Nanobody design against a bacterial DUF2000 domain-containing protein

A glutamate on a β-strand stands out in this site, which is otherwise made of helix and loop. The target is a bacterial DUF2000 domain-containing protein, possibly one domain of a longer chain, and the binder is a 114-residue nanobody. All structures and binding effects here are computed, not measured.

Target sequence: MYADNELKFVAVLNEKIELPKLLNALGHMVAGLVAQHEDREKMRFLQYHDGSGGLHPAISFYPFIVLKARNGNQIRTLRQQAIEAGIVHCDFVDTMLGASAEDQLAKTRATKEQDLNYFGICLFGEREVIGALTKKFSLFSS

Starting nanobody: QVQLVETGGGLVQPGGSLRLSCTASGFSGRIAYMTWYRQAPGKQRELVAVIIVVNDDTNYTDSVRGRFTISRDNTKNMVYLQMNSLKPEDTAVYYCNVNSSSSWGQGTQVTVSS

Predicted structure:
Amino acid sequence: MYADNELKFVAVLNEKIELPKLLNALGHMVAGLVAQHEDREKMRFLQYHDGSGGLHPAISFYPFIVLKARNGNQIRTLRQQAIEAGIVHCDFVDTMLGASAEDQLAKTRATKEQDLNYFGICLFGEREVIGALTKKFSLFSS
Amino acid sequence: QVQLVETGGGLVQPGGSLRLSCTASGFSGRIAYMTWYRQAPGKQRELVAVIIVVNDDTNYTDSVRGRFTISRDNTKNMVYLQMNSLKPEDTAVYYCNVNSSSSWGQGTQVTVSS
């Protein structure tokens, strides 16, 4: 239907959080984003065959861009925009770290949204729409 | 339910200008962004421009950047596309959308020919 690069994945990560936690959060967020998406065929996961005939499952045809935010409040704002727009997203907050899933669920339930520290959010959607929403964030580097 | 009505198309010479309008009605909930798309004969529909309602940030596909301007009426659910320096490759049916909904209007034809 659409031309190449007209959809994209974007993750925005809180630069104040140490990198190992951000890598963990990114993995969880991407898995959650894909798992909850109603129409995974739109994500165009491809099967890659090597020169020996081996199959390497499947990353998306679309680009994945990683950006950085100065703090969790910028991510909170982006999350609210995504909710209002109905854009597929998955976020990761500080209360999702812990000893067990039960602990993480309980801690998150006990914390008001305004008190959560956002580690990251990932989005999937039309390139220009996602680009406009994430325009103020720079590439994640260093 | 959601109804999108596009107007303002027409026949224009290369280098000319047109202003498209779109009225959205029947939409439940908050409009977060508005878009324009176009579809040329035999081609797939492509996004042209987007405006984010909360802060009026915009983005454009590369082929129209600097020539087209998306805007909206903040008192109504209306979106506009000012098209300047029109080229024959801009010939298409233009469609608006809100929040990338599955609802589409009939579109408005823009024809650029000498």

Numbering is sequential along each chain, with no antibody scheme. Every swap is in the nanobody, and each variant is built on and compared with the current lead, meaning the best design so far.

1. A32->H + T58->W. A32 in CDR1 rests against target E84 and A85, and T58 in CDR2 grazes target K135. Per the model, the pair probably lowers affinity. No reliable binding arrangement emerges. Both swaps add a bulky ring that may not fit, but either could be responsible. The starting design remains the lead.

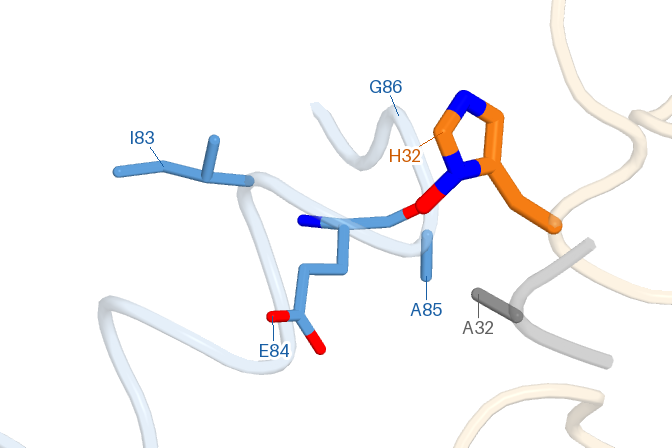
A32->H beside target E84 and A85, with the old side chain in gray, the new one in orange and target residues in blue. The close-ups each come from a single predicted structure, whose polar contacts are dashed; a bond that most other predictions lack is treated as absent in the text.

2. S100->R. S100 in CDR3 hydrogen-bonds to target E126, the strand glutamate. With this swap, predicted binding appears greatly enhanced. R100 forms a salt bridge with E126, and pairing opposite charges is the likely gain. It comes even though binder Y33 loses touch with target I87 and binder Q44 loses its hydrogen bond to the target M1 backbone. R100 is carried forward.

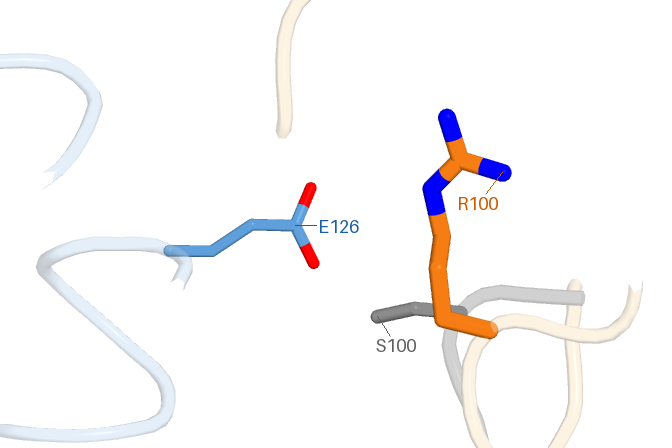
S100->R beside target E126.

3. T35->M. T35 in CDR1 makes only light contact with target V129. Set against the current lead, this variant is predicted to be a far weaker binder. The model cannot place it with confidence. A light contact need not mean spare room, and the longer methionine may crowd the interface or its own neighbors. T35 stays.

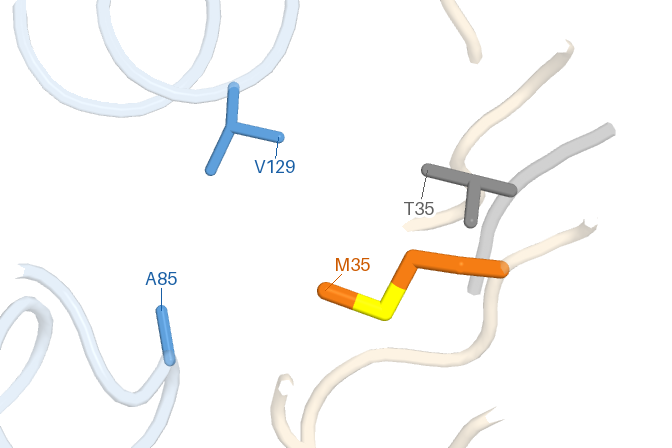
T35->M near target A85 and V129.

4. Y33->L + N59->T. Y33 in CDR1 lies against target A85 and V129. N59 in CDR2 touches target E128 and hydrogen-bonds to its backbone. The pair is predicted to compromise affinity severely, leaving no dependable model of the complex. Leucine may cover that nonpolar patch less well than a flat ring, though the threonine could also contribute. Neither is kept.

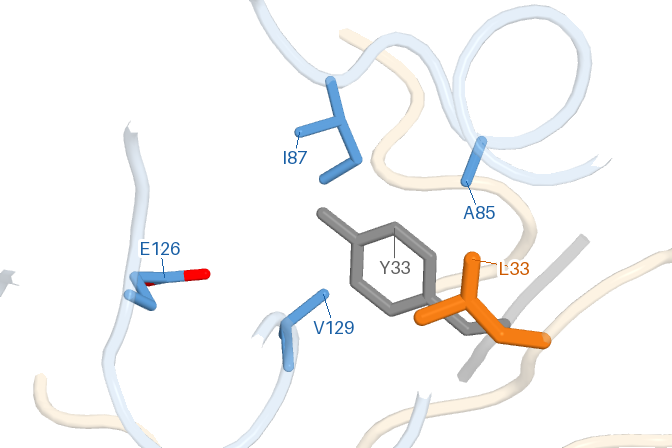
Y33->L near target A85, I87, E126 and V129.

5. V50->G + D57->L. Both are in CDR2, where V50 sits against target E128 and V129, and D57 brushes target A132 and K135. The computed change in binding is a large decrease, and the placement becomes uncertain. Glycine plausibly leaves a hollow where valine fills the interface, but that cannot be separated from the effect of leucine. The lead is unchanged.

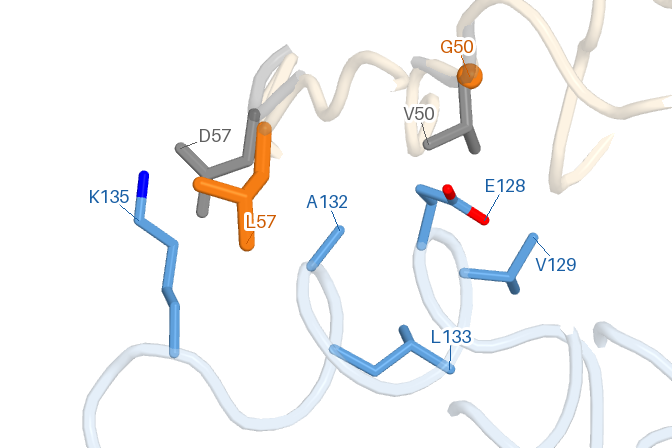
V50->G + D57->L laid onto the earlier design's pose, near target E128, V129, A132 and K135.

6. I52->V + N99->I. I52 in CDR2 nestles against target A132 and L133, and N99 in CDR3 hydrogen-bonds to the target E84 backbone. Per the model, binding moves sharply downward, with no trustworthy pose. Valine has less reach toward the hydrophobic patch, and an isoleucine side chain cannot hydrogen-bond. Either loss could matter, and both swaps are dropped.

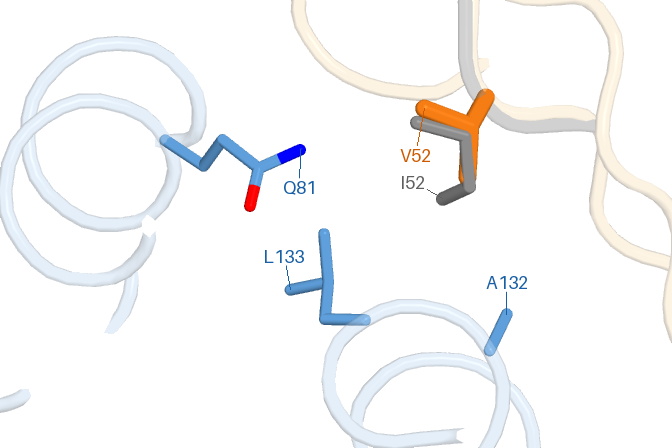
I52->V laid onto the earlier design's pose, near target Q81, A132 and L133.

7. Y33->H + R100->Q. Y33 covers target A85 and V129, while R100 holds the salt bridge to target E126. The model says this pair probably lowers affinity a great deal, and it finds no convincing fit. Glutamine removes the charge that seemed helpful in variant 2, and histidine offers a smaller, more polar ring to a nonpolar surface. The lead keeps Y33 and R100.

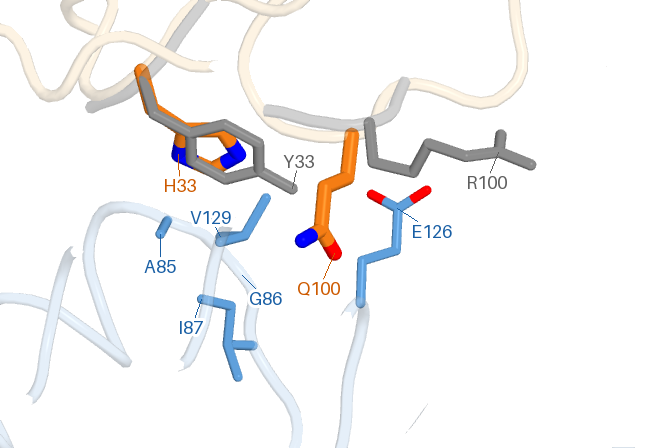
Y33->H + R100->Q laid onto the earlier design's pose, near target A85, E126 and V129.

8. R30->K + N99->G. Both old residues engage target E84, R30 in CDR1 through a salt bridge and N99 through the backbone hydrogen bond. With these swaps, predicted binding appears greatly diminished, and the pose is unresolved. Lysine keeps the charge but lacks arginine's broad hydrogen-bonding head, and glycine has no side chain, so both holds on E84 may suffer. Neither swap is retained.

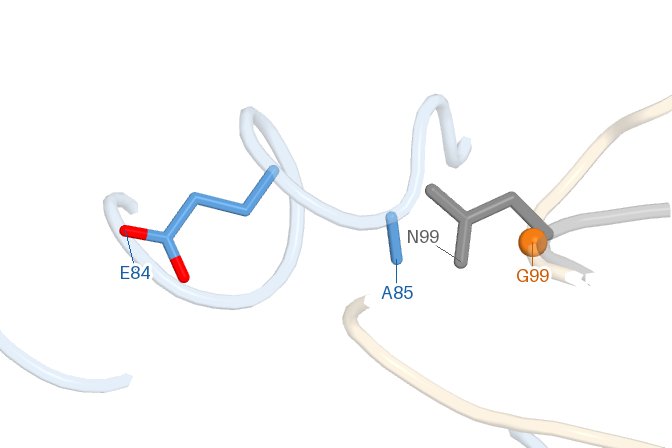
N99->G laid onto the earlier design's pose, near target E84 and A85.

9. N99->L. This changes only the asparagine that bonds to the target E84 backbone. Against the current lead, the variant is a far weaker predicted binder and cannot be positioned reliably. Leucine is close in size but has no amide, which suggests that the hydrogen bond matters. That reading also fits the isoleucine and glycine variants. N99 stays.

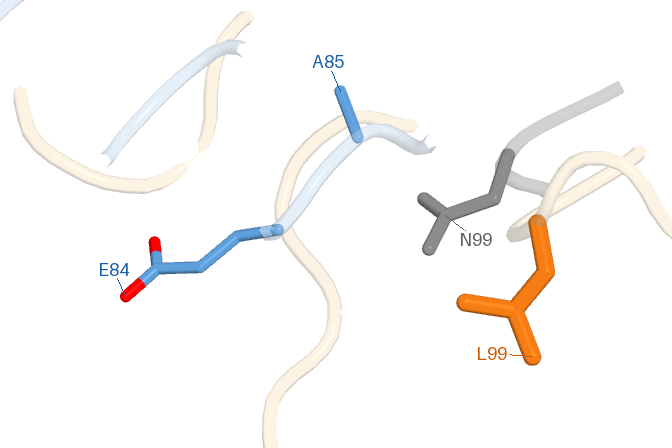
N99->L beside target E84 and A85.

10. A32->V + D57->A. A32 contacts target E84 and A85, and D57 skims target A132 and K135. The pair is predicted to boost affinity. V32 keeps both contacts and also reaches target Q81, while binder R30 now lies against E84 as well as pairing with its charge. A57 only brushes A132. Snugger packing along the helix is a plausible reason, although this variant alone cannot divide the credit. Both swaps join the lead.

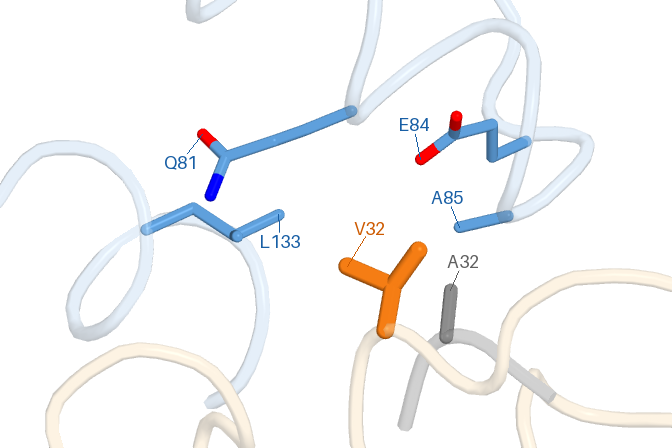
A32->V near target Q81, E84, A85 and L133.

11. R30->K + Y33->T. R30 lies along target E84 and forms a salt bridge with it, and Y33 covers target A85 and V129. The predicted change in binding is a decrease. K30 and T33 only graze those partners, and the nanobody shifts. New contacts appear from binder to target: D62 forms a salt bridge with R127, N99 leans on E84, and R100 hydrogen-bonds to the G86 backbone. These apparently fail to repay the loosened CDR1 grip, and the lead stands.

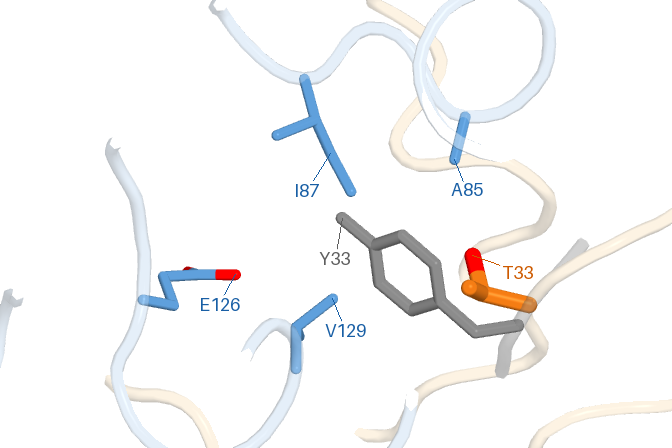
Y33->T near target A85, I87, E126 and V129.

12. V32->I + N59->Q. V32 touches target Q81, E84 and A85, and N59 touches target E128 and bonds to its backbone. Modelled binding moves steeply downward. I32 meets the same residues as valine, while Q59 touches E128 and A132 without the hydrogen bond. Both side chains are a carbon larger, so crowding is possible, but the contacts do not settle the cause. Both are discarded.

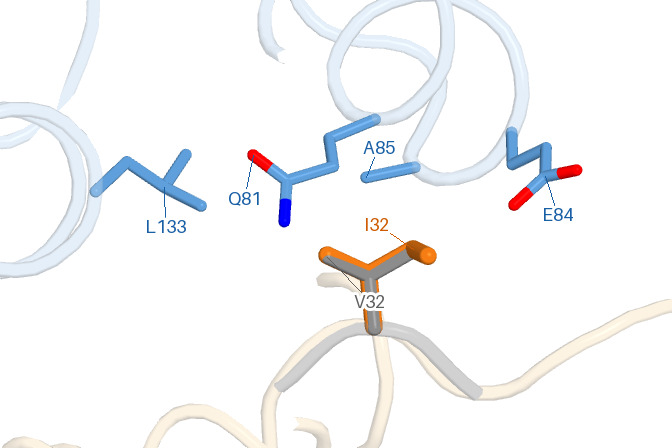
V32->I near target Q81, E84, A85 and L133.

13. V54->E + N59->G. V54 in CDR2 just reaches target Q81, and N59 has its hydrogen bond to the target E128 backbone. Per the model, the pair probably raises affinity. E54 hydrogen-bonds to Q81, G59 only skims E128 and A132, and binder D62 gains a salt bridge to target R127. Glutamate suits the polar Q81, and glycine may let the surfaces settle together, though neither is tested alone. The N59 hydrogen bond is evidently dispensable here. Both swaps are carried forward.

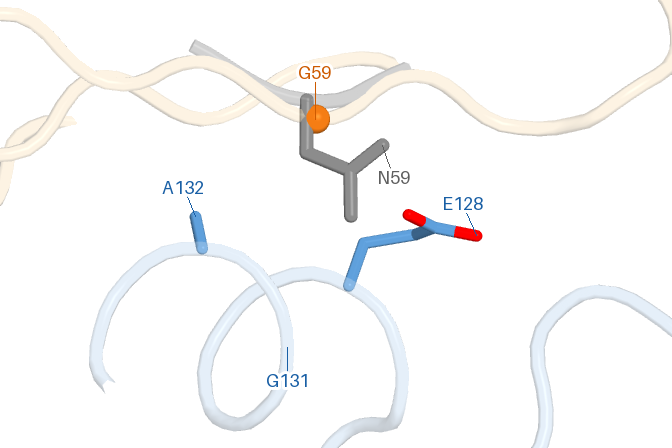
N59->G near target E128, G131 and A132.

14. Y33->W + I52->V. Y33 meets target A85 and V129, and I52 meets target A132 and L133. With both swapped, predicted binding appears much diminished, and no credible complex results. Tryptophan may be too large for the tyrosine's space, valine too short for the isoleucine's, or both. The lead is unchanged.

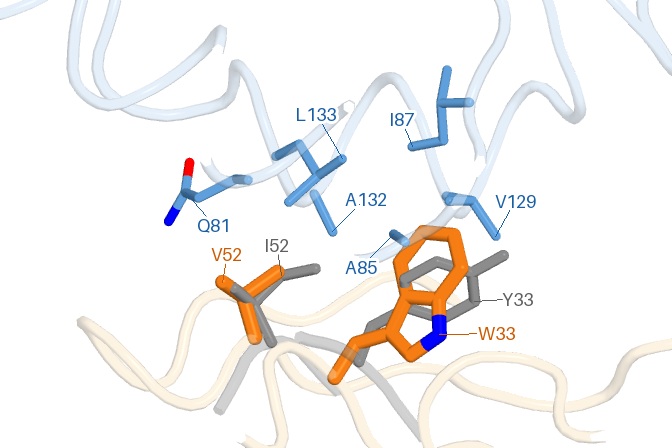
Y33->W + I52->V near target A85, V129, A132 and L133.

15. V32->A. This restores the starting residue in place of the valine that touches target Q81, E84 and A85. Compared with the current lead, the variant is predicted to bind far more weakly. A32 no longer reaches Q81, binder D62 loses its salt bridge to target R127, and binder N99 loses a contact with target A85. This single swap isolates the valine's value, and the distant losses suggest that it helps seat the whole nanobody. V32 stays.

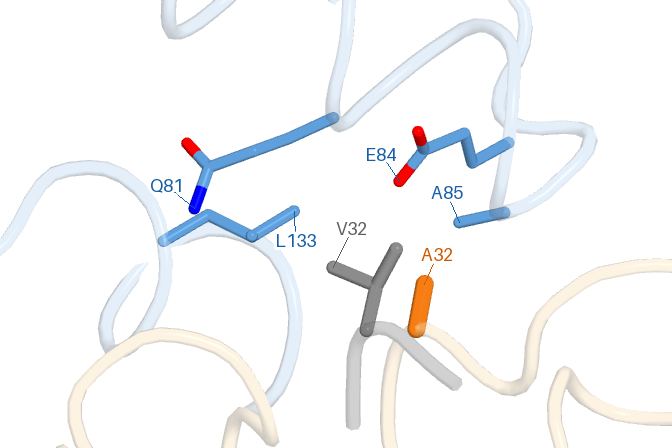
V32->A near target Q81, E84, A85 and L133.

16. G59->L + N99->D. G59 lightly touches target E128 and A132, while N99 bonds to the target E84 backbone and rests on A85. The pair is predicted to compromise affinity badly, and the model finds no dependable placement. Leucine may crowd the helix. Aspartate lacks asparagine's hydrogen-bond donor and puts a negative charge near E84. Neither is kept.

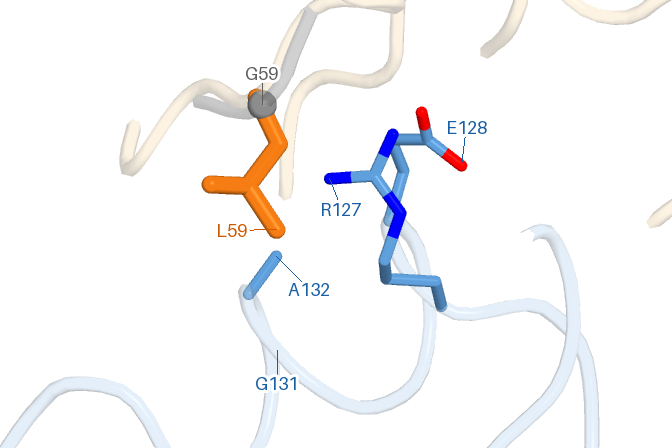
G59->L near target R127, E128, G131 and A132.

The best design overall is variant 13, which carries A32->V + V54->E + D57->A + N59->G + S100->R. It is predicted to bind far better than the start, with a confidently modelled interface.

Final nanobody: QVQLVETGGGLVQPGGSLRLSCTASGFSGRIVYMTWYRQAPGKQRELVAVIIVENDATGYTDSVRGRFTISRDNTKNMVYLQMNSLKPEDTAVYYCNVNRSSSWGQGTQVTVSS

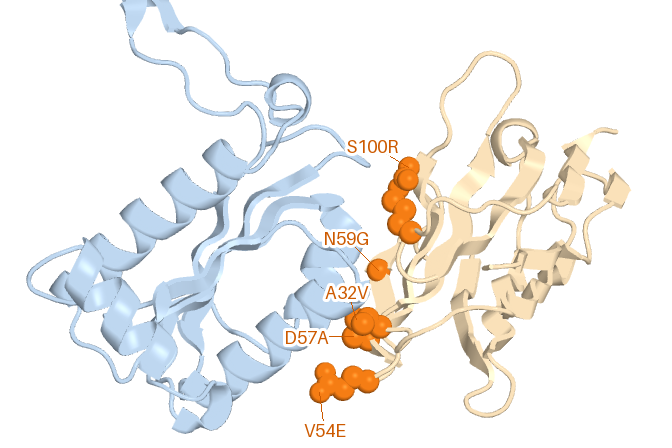
The whole final complex, with the target in pale blue, the nanobody in pale orange and the side chains that differ from the start as orange spheres.

So what does this target want? The predictions favor closely fitted side chains over its nonpolar patch: binder V32 against target Q81, E84 and A85, Y33 over A85 and V129, V50 on E128 and V129, and I52 on A132 and L133. The evidence is firmest for V32, since the other three are only ever changed in pairs.

Around that patch, they favor polar partners. Target E84 takes a salt bridge from binder R30 and a backbone hydrogen bond from N99, and target Q81 bonds to binder E54. Target E126 is held by framework Y37 and L47. Arginine at binder position 100 gives a large predicted gain, although its E126 salt bridge is not among the final model's contacts. Framework D62 and R65 pair with target R127 and E128 respectively, though each also sits near a like charge, and the binder T58 backbone bonds to target K135.

The predictions argue against methionine at binder position 35 and against losing the amide at 99. More tentatively, they discourage anything larger than valine at 32, replacing Y33 or R30, shortening V50 or I52, and adding bulk at 57 to 59.